The target was a PRC-barrel domain protein from the archaeon Methanohalophilus. Its binding site was a patch of strands flanked by loops and a piece of helix, and the binder placed against it was a nanobody (VHH).

Target sequence: MNGSAPKFLSASTIEKDKVEDLNGEDIGHIEELMIDLDFGTVAYAALSFKDKLFAVPWEALSLKEGEHRFVFHHDRSLLEESEGFDRDNWPLSNERKWLTDVYSKYGFAPYWEK

Starting nanobody: QVKLEESGGGLVQAGGSLRLSCAASGRTFSRYSMGWFRQTPGKERELVAAIILIGGYAHYADSVKGRFTISRDNAKSTVYLQMNSLKPEDTAVYYCAAFGYGGEGFYWGPGTQVTVSS

Backbone model:
Amino acid sequence: MNGSAPKFLSASTIEKDKVEDLNGEDIGHIEELMIDLDFGTVAYAALSFKDKLFAVPWEALSLKEGEHRFVFHHDRSLLEESEGFDRDNWPLSNERKWLTDVYSKYGFAPYWEK
Amino acid sequence: QVKLEESGGGLVQAGGSLRLSCAASGRTFSRYSMGWFRQTPGKERELVAAIILIGGYAHYADSVKGRFTISRDNAKSTVYLQMNSLKPEDTAVYYCAAFGYGGEGFYWGPGTQVTVSS
């Protein structure tokens, strides 16, 4: 492992990448990456799971090397117990209060707190 | 960056036990969920056990449930895999992994060979 070369992927390449759970079973795909315009970072991934979208912190997903696939770090019950949202009714884009709750649910400190 | 180094692999007879250790970079250790994967030639790496950051709950592959135990010692920045009642099908290279954030992917150790003879 060496950090001498930057690593980046196009957002359009990440969209539609499959997502699997810890058992390697497909659970959905990345519908969108939502970028925080103030910080220049991924605010959350919109994960398509069972006909709904779920805001998932970037920290809760890991790219599977050499593949266009991600691993979701938690049991799918975390998604099943969440309300989710429809593609036509996205969470508010002008405040982060609701996203704080998402980060807390996954056990991560929000990126904007550092 | 996370640097991981496994130890404890080796040759053991069926029914025996081994304990794998994975030393991790100090202060970054507590930020990541950790796991053990294994790989046999010609197959993808498969998850064996993970210890999830939130709640500290352990997840196990069905094939090892009840026989293997994952644990972590944050003071020593170390993750362990206790492997009991080993079977020949447990033979593989075992990799320690840190679950990196998004595009970071996984951070891997170099792996340690476990060979279970019948």
């Amino acid at each position: 492992m060496n950090g001498s070369a930057p690593k980046f992927l196009s957002a359009s390449t990440i969209e539609k990448d499959k997502v699997e759970d810890l058992n390697g079973e497909d659970i959905g795909h990345i519908e969108e990456l939502m970028i925080d315009l103030d910080f220049g970072t991924v605010a959350y991934a919109a994960l398509s799971f069972k006909d709904k979208l779920f805001a998932v912190p970037w920290e809760a997903l890991s790219l599977k090397e050499g593949e266009h696939r991600f691993v979701f770090h938690h049991d799918r019950s975390l998604l099943e117990e969440s309300e989710g949202f429809d593609r036509d009714n996205w969470p508010l884009s002008n405040e982060r209060k609701w996203l704080t709750d998402v980060y807390s649910k996954y056990g991560f400190a929000p990126y904007w707190e550092k | 960056q996370v640097k991981l180094e496994e130890s404890g692999g080796g040759l053991v007879q069926a029914g025996g036990s081994l304990r794998l250790s994975c030393a991790a970079s100090g202060r970054t250790f507590s930020r990541y969920s950790m796991g053990w994967f294994r790989q046999t030639p010609g197959k993808e790496r498969e998850l064996v056990a993970a210890i999830i950051l939130i709640g500290g709950y352990a997840h196990y592959a069905d094939s090892v449930k009840g026989r293997f135990t994952i644990s972590r010692d944050n003071a020593k920045s170390t993750v362990y895999l206790q492997m009991n009642s080993l079977k020949p099908e447990d033979t593989a290279v075992y990799y320690c992994a840190a679950f990196g954030y998004g595009g970071e992917g996984f951070y891997w150790g170099p792996g340690t060979q476990v060979t279970v003879s019948s």

Positions are counted sequentially along each chain, without an antibody numbering scheme. On the target, the site took in the strand residues L61, S62, L63 and V71, the helical stretch S104 to Y106, and loop residues including L22, N23, W58, E59, H73 to D75 and G107 to A109. All structures and effects on binding were computed predictions, and none was measured. Each step mutated the baseline, meaning the best design up to that point, and was compared with it.

The first step changed L to P at position 53, in the binder's CDR2, and was predicted to stabilize the complex. The leucine had only grazed target F108, whereas the proline rested against it. CDR1 gained as well: binder R31 formed a salt bridge with target E59, and binder S33 packed against target H73 and hydrogen-bonded to it. Binder E44 no longer sat near the like charge of target E67, though binder I54 lost contact with target H74 and Y106. Proline restricts the backbone, so it may have shaped the loop in a way that seated its neighbours better. This design became the baseline.

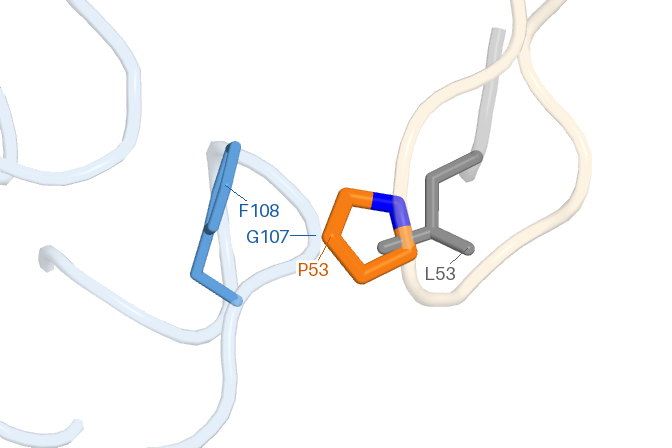
L to P at position 53 is shown near target G107 and F108, with the old side chain gray, the new one orange and target residues blue. These views use one predicted model apiece and draw its polar contacts as dashes; the discussion ignores those that don't recur across predictions.

The second step combined H to V at position 59 in CDR2 with G to V at position 102 in CDR3, and the predicted result was strong destabilization. Binder H59 had lain against target L22 and hydrogen-bonded to N23, while the nonpolar valine met target D75 instead. Binder V102 kept the glycine's backbone bond to target L61 and added packing against W58, L61, S62, L63 and F70. Elsewhere, binder Y57 lost its hold on target D75. Extra packing evidently did not ensure a better fit, although the blame could not be divided between the mutations.

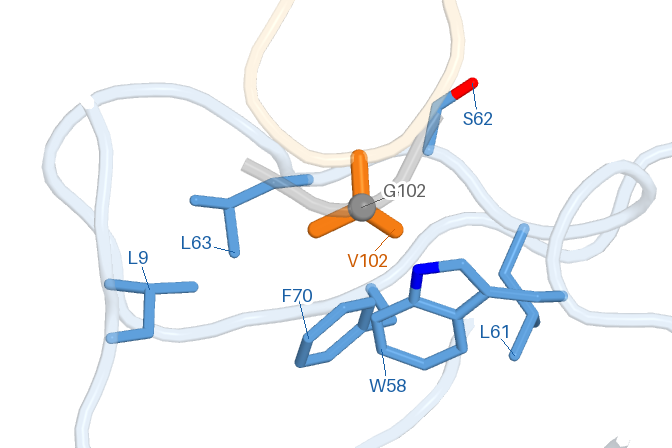
G to V at position 102 is shown with target L9, W58, L61, S62, L63 and F70.

Changing G to Y at position 102, on its own, was predicted to destabilize the complex. The tyrosine leaned on target W58 and E59 and hydrogen-bonded to E59. However, the backbone bond to target L61 disappeared, as did the contact of binder Y101 with target W58. The large ring may have kept the loop from lying close along the target strand.

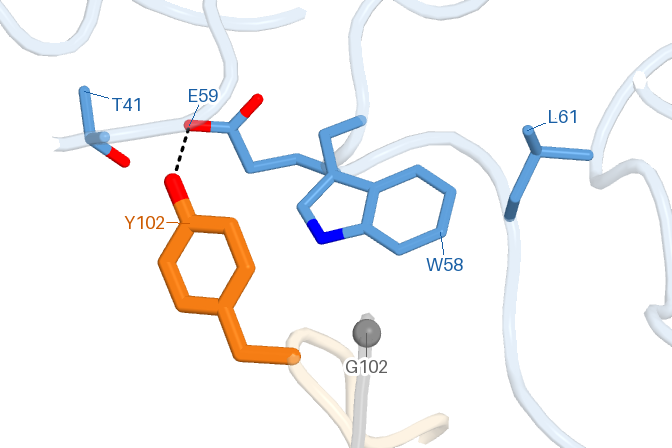
G to Y at position 102 is shown with target T41, W58, E59 and L61.

Next came F to V at position 99 in CDR3, a mutation predicted to destabilize the complex severely. The phenylalanine had packed against target L22 and H73. With valine, no reliable binding arrangement emerged, so there were no new contacts to read. A short, branched side chain plausibly could not reach across those two residues.

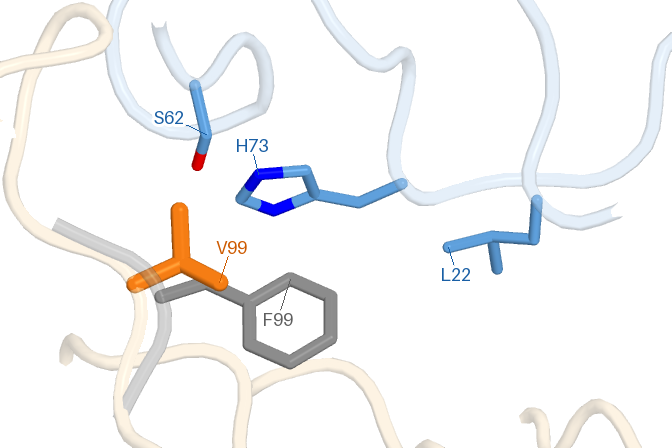
F to V at position 99 is laid onto the earlier design's pose, beside target L22, S62 and H73.

The fifth step paired P to S at position 53 with F to R at position 106, and brought a large predicted destabilization. It removed the proline that met target F108 and the CDR3 ring that lay on target S62, and the variant could not be placed with confidence. Putting polar groups at both packing positions may have been too costly, but either mutation could have been mainly responsible.

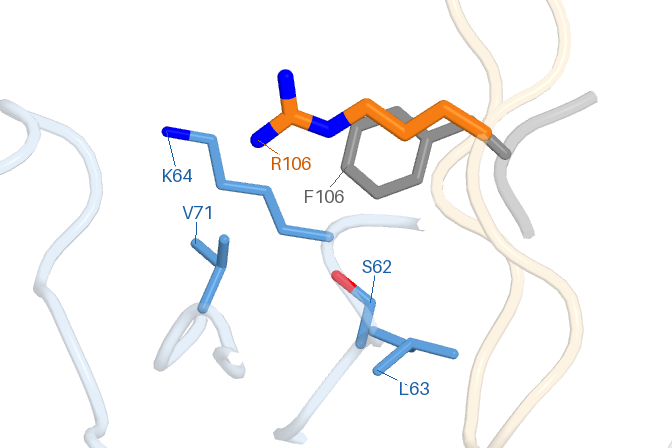
F to R at position 106 is shown with target S62, L63, K64 and V71.

Changing P to L at position 53 together with A to T at position 58 was predicted to destabilize the complex. Binder position 58 had no lasting contact with the target as either residue. The restored leucine again only brushed target F108, and binder R31 and S33 lost their links to target E59 and H73. Because this mirrored the first step, the loss of proline was the likelier cause.

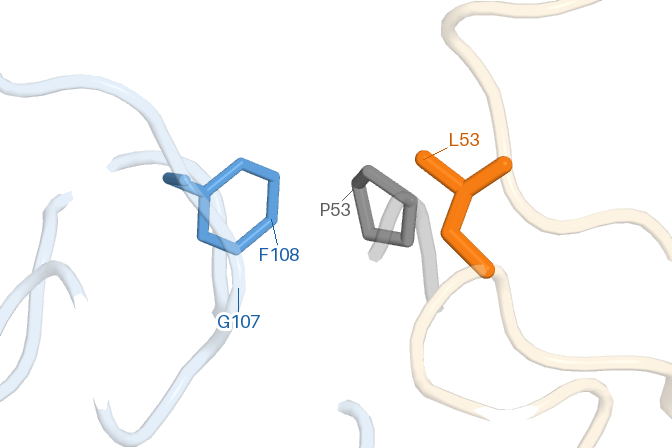
P to L at position 53 is shown with target G107 and F108.

The seventh step introduced Y to N at position 57 and G to I at position 100, which together were predicted to destabilize the complex greatly. In the baseline, binder Y57 had covered target H74 and D75 and hydrogen-bonded to the D75 backbone, while the backbone of binder G100 had bonded to target S62. The variant had no dependable pose. Lost aromatic surface in CDR2 and added bulk in CDR3 were both possible explanations.

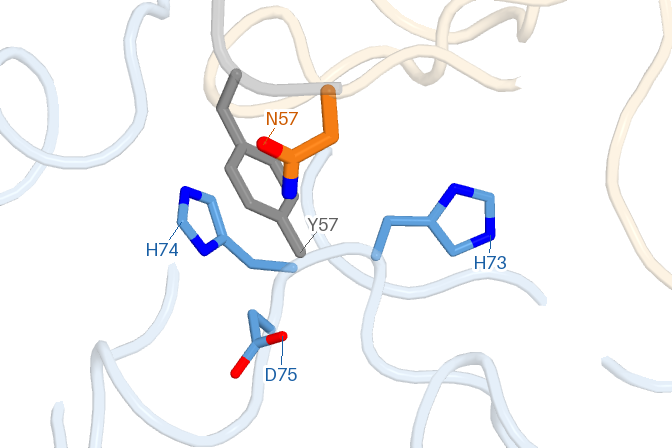
Y to N at position 57 is shown with target H73, H74 and D75.

For G to R at position 100, the prediction was a destabilized complex. The backbone bond to target S62 survived, but the arginine brought its positive charge near target K7. Binder G102 lost its bond to target L61, and binder F106 came off target S62. New contacts, from binder I52 to target H73 and from binder E104 to the backbone of target G66, did not compensate. Charge repulsion and a disturbed CDR3 may both have contributed.

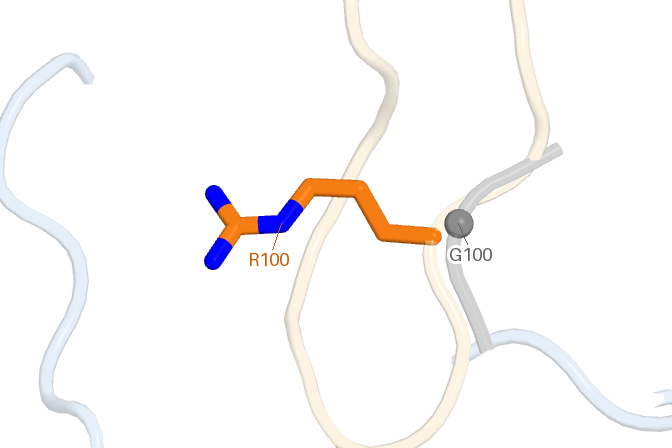
G to R at position 100 is shown, with no target residue near enough to be drawn.

The ninth step, G to S at position 102, was predicted to destabilize the complex. Serine made no persistent target contact, the backbone bond to target L61 was gone, and binder Y101 left target W58. Both a small and a large replacement had now cost the same contacts. This suggested that the loop relied on glycine's backbone freedom, or on having no side chain there at all.

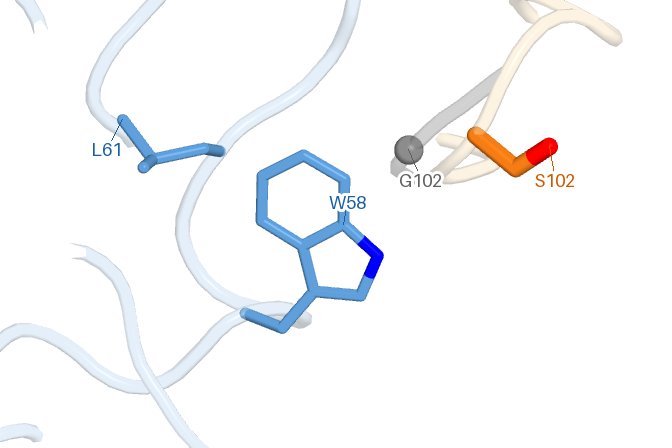
G to S at position 102 is shown with target W58 and L61.

Mutating P to G at position 53 gave a strong predicted destabilization. The glycine only skimmed target G107 and F108, and the nanobody shifted on the site. Binder I52 picked up target H73 and F108, but the CDR1 contacts with target E59 and H73 vanished. Leucine had lacked those same contacts, which supported the idea that proline's rigid ring helped to position more than its own residue.

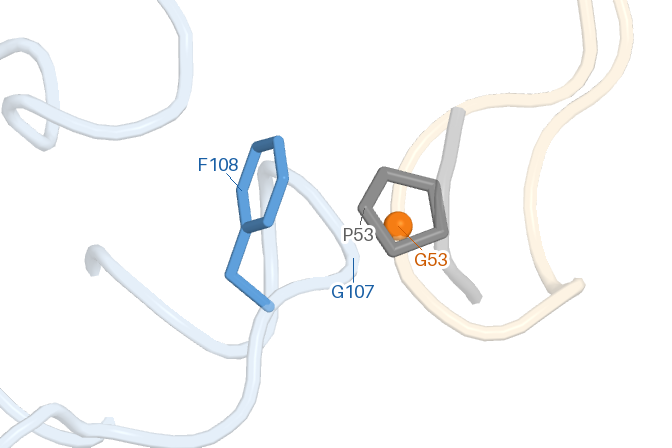
P to G at position 53 is shown with target G107 and F108.

The eleventh step made two CDR2 mutations, I to M at position 54 and H to G at position 59, and was predicted to destabilize the complex sharply. Binder I54 had packed against target G107 and A109, with a bond between its backbone and that of G107. Binder H59 had engaged target L22 and N23. No trustworthy pose was found for the variant. Glycine left no side chain to stand in for the histidine, a plausible cost, though this pair did not isolate it.

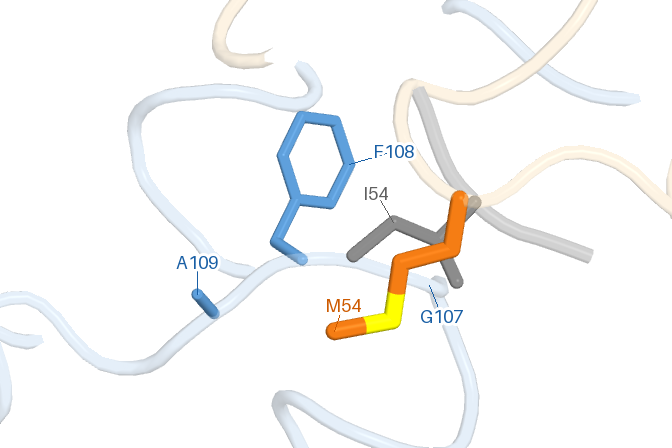
I to M at position 54 is shown with target G107, F108 and A109.

The twelfth step joined I to M at position 52 with F to L at position 99, and the pair was predicted to stabilize the complex. Binder I52 had touched target H74 alone, whereas the longer, flexible methionine reached H73, H74, G107 and F108, spanning two target loops. Binder L99 preserved the packing against target L22 and H73, perhaps because leucine reaches farther than valine.

The pose also moved. Binder Y57 left target D75 and gained G107, while binder H59 left target L22, packed against H74 and hydrogen-bonded to the H73 backbone. Methionine's wider contact was an appealing explanation, but neither mutation was tested alone. Both were carried into the new baseline, along with P53.

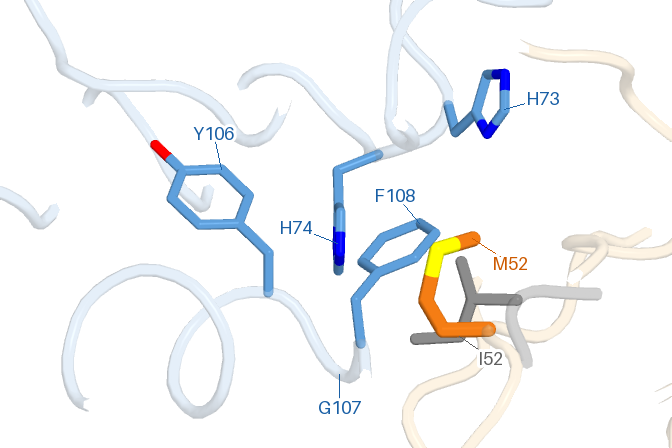
I to M at position 52 is shown with target H73, H74, Y106, G107 and F108.

With L to Y at position 99 and G to H at position 100, the complex was predicted to be heavily destabilized. Binder L99 had sat against target L22 and H73, and the backbone of binder G100 had by now bonded to both target S62 and H73. The variant could not be docked convincingly. Two adjacent rings with polar groups may have crowded a stretch that approached the target closely.

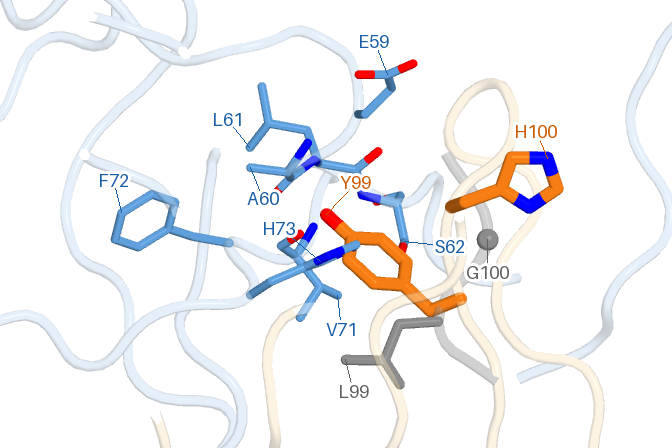
L to Y at position 99 and G to H at position 100 are laid onto the earlier design's pose, near target E59 to S62 and V71 to H73.

The fourteenth step changed F to Y at position 106 and was predicted to destabilize the complex. The phenylalanine had contacted target L22, S62 and V71, but tyrosine kept only S62. Hydrogen bonds from binder H59 and G100 to target H73 were lost, as was the backbone pairing of binder E104 with target L63. The only added group was a hydroxyl, which probably fitted poorly beside the target's nonpolar L22 and V71.

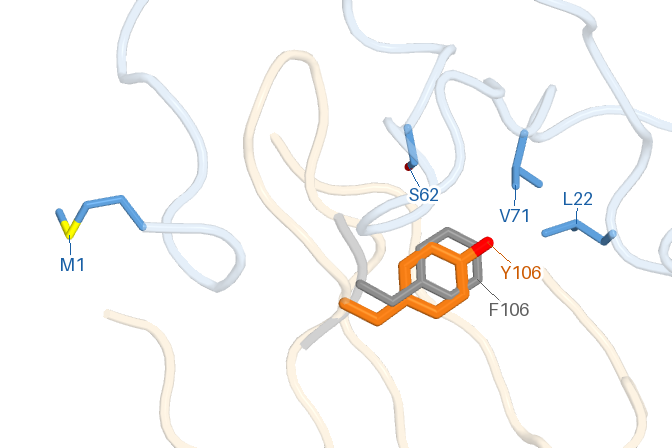
F to Y at position 106 is shown with target M1, L22, S62 and V71.

Changing I to Y at position 54 left the predicted stability about the same. The tyrosine retained the backbone bond to target G107 and the packing against G107 and F108. It gave up target A109, and binder Y57 lost its contact with target G107. A bond made through the backbone can survive a change of side chain, which may explain the tolerance. The baseline kept isoleucine.

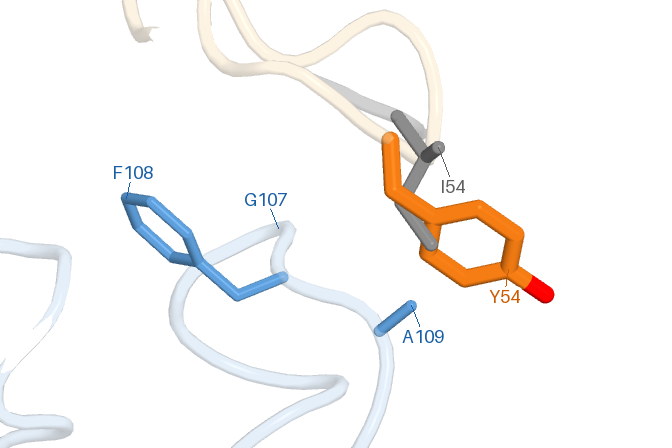
I to Y at position 54 is shown with target G107, F108 and A109.

The sixteenth step combined G to E at position 100 with Y to R at position 101, and the predicted effect was destabilizing. Binder Y101 had packed against target E59, and the arginine kept that contact, added a salt bridge to it and reached W58. Binder E100, however, held the backbone bond to target S62 while losing the one to H73, and binder E104 lost its pairing with target L63. The salt bridge apparently did not repay those losses, though the arginine's separate effect remained unknown.

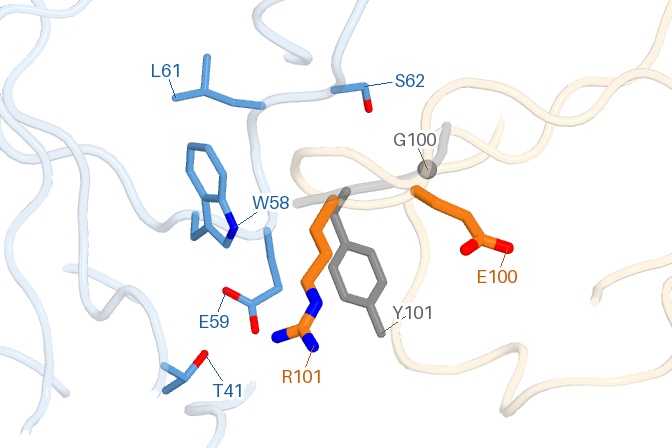
Y to R at position 101 and G to E at position 100 are shown with target T41, W58, E59, L61 and S62.

The mutation G to W at position 105 was predicted to destabilize the complex by a wide margin. The glycine had made only glancing contact with target L63, and the tryptophan variant had no credible placement. Position 105 lay between binder E104 and F106, both of which engaged the target strand, so a bulky ring may have clashed or bent the loop. Sparse contact did not necessarily mean spare room.

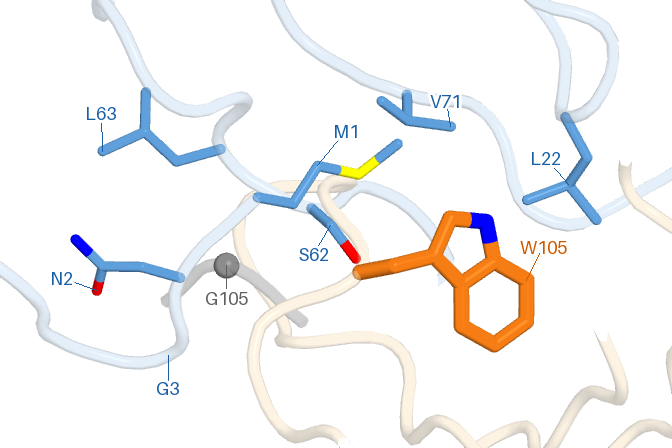
G to W at position 105 is laid onto the earlier design's pose, near target residues including L22, S62, L63 and V71.

The best design overall came from the twelfth step and carried I to M at position 52, L to P at position 53 and F to L at position 99. Its complex was predicted to be far more stable than the starting one, and its interface was modelled with confidence.

Final nanobody: QVKLEESGGGLVQAGGSLRLSCAASGRTFSRYSMGWFRQTPGKERELVAAIMPIGGYAHYADSVKGRFTISRDNAKSTVYLQMNSLKPEDTAVYYCAALGYGGEGFYWGPGTQVTVSS

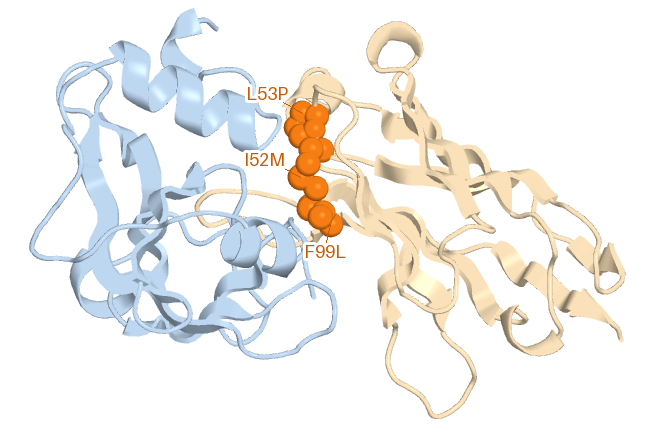
The whole final complex is shown with the target pale blue, the binder pale orange and the side chains that differ from the start as orange spheres.

Taken together, the predictions favored a binder whose CDR2 packed across the target loops around H73 and F108. That meant a rigid proline at position 53 and a long, flexible methionine at 52, the latter judged only alongside leucine at 99. Position 54 accepted isoleucine or tyrosine while its backbone bonded to target G107. Binder Y57 also lay on G107, and binder S33 and H59 supplied hydrogen bonds to target H73. Around target L22, the favored side chains were nonpolar: the framework's L47, leucine or phenylalanine at 99, and phenylalanine at 106.

Along the target strand, the predictions favored close backbone contact, with binder G100 bonding to target S62 and binder E104 to target L63. They argued for keeping glycine at binder positions 100, 102 and 105, since every variant that replaced one fared worse. They also argued against shortening position 99 to valine, adding polarity at 106, and gaining side-chain contacts at the expense of CDR3's backbone hydrogen bonds.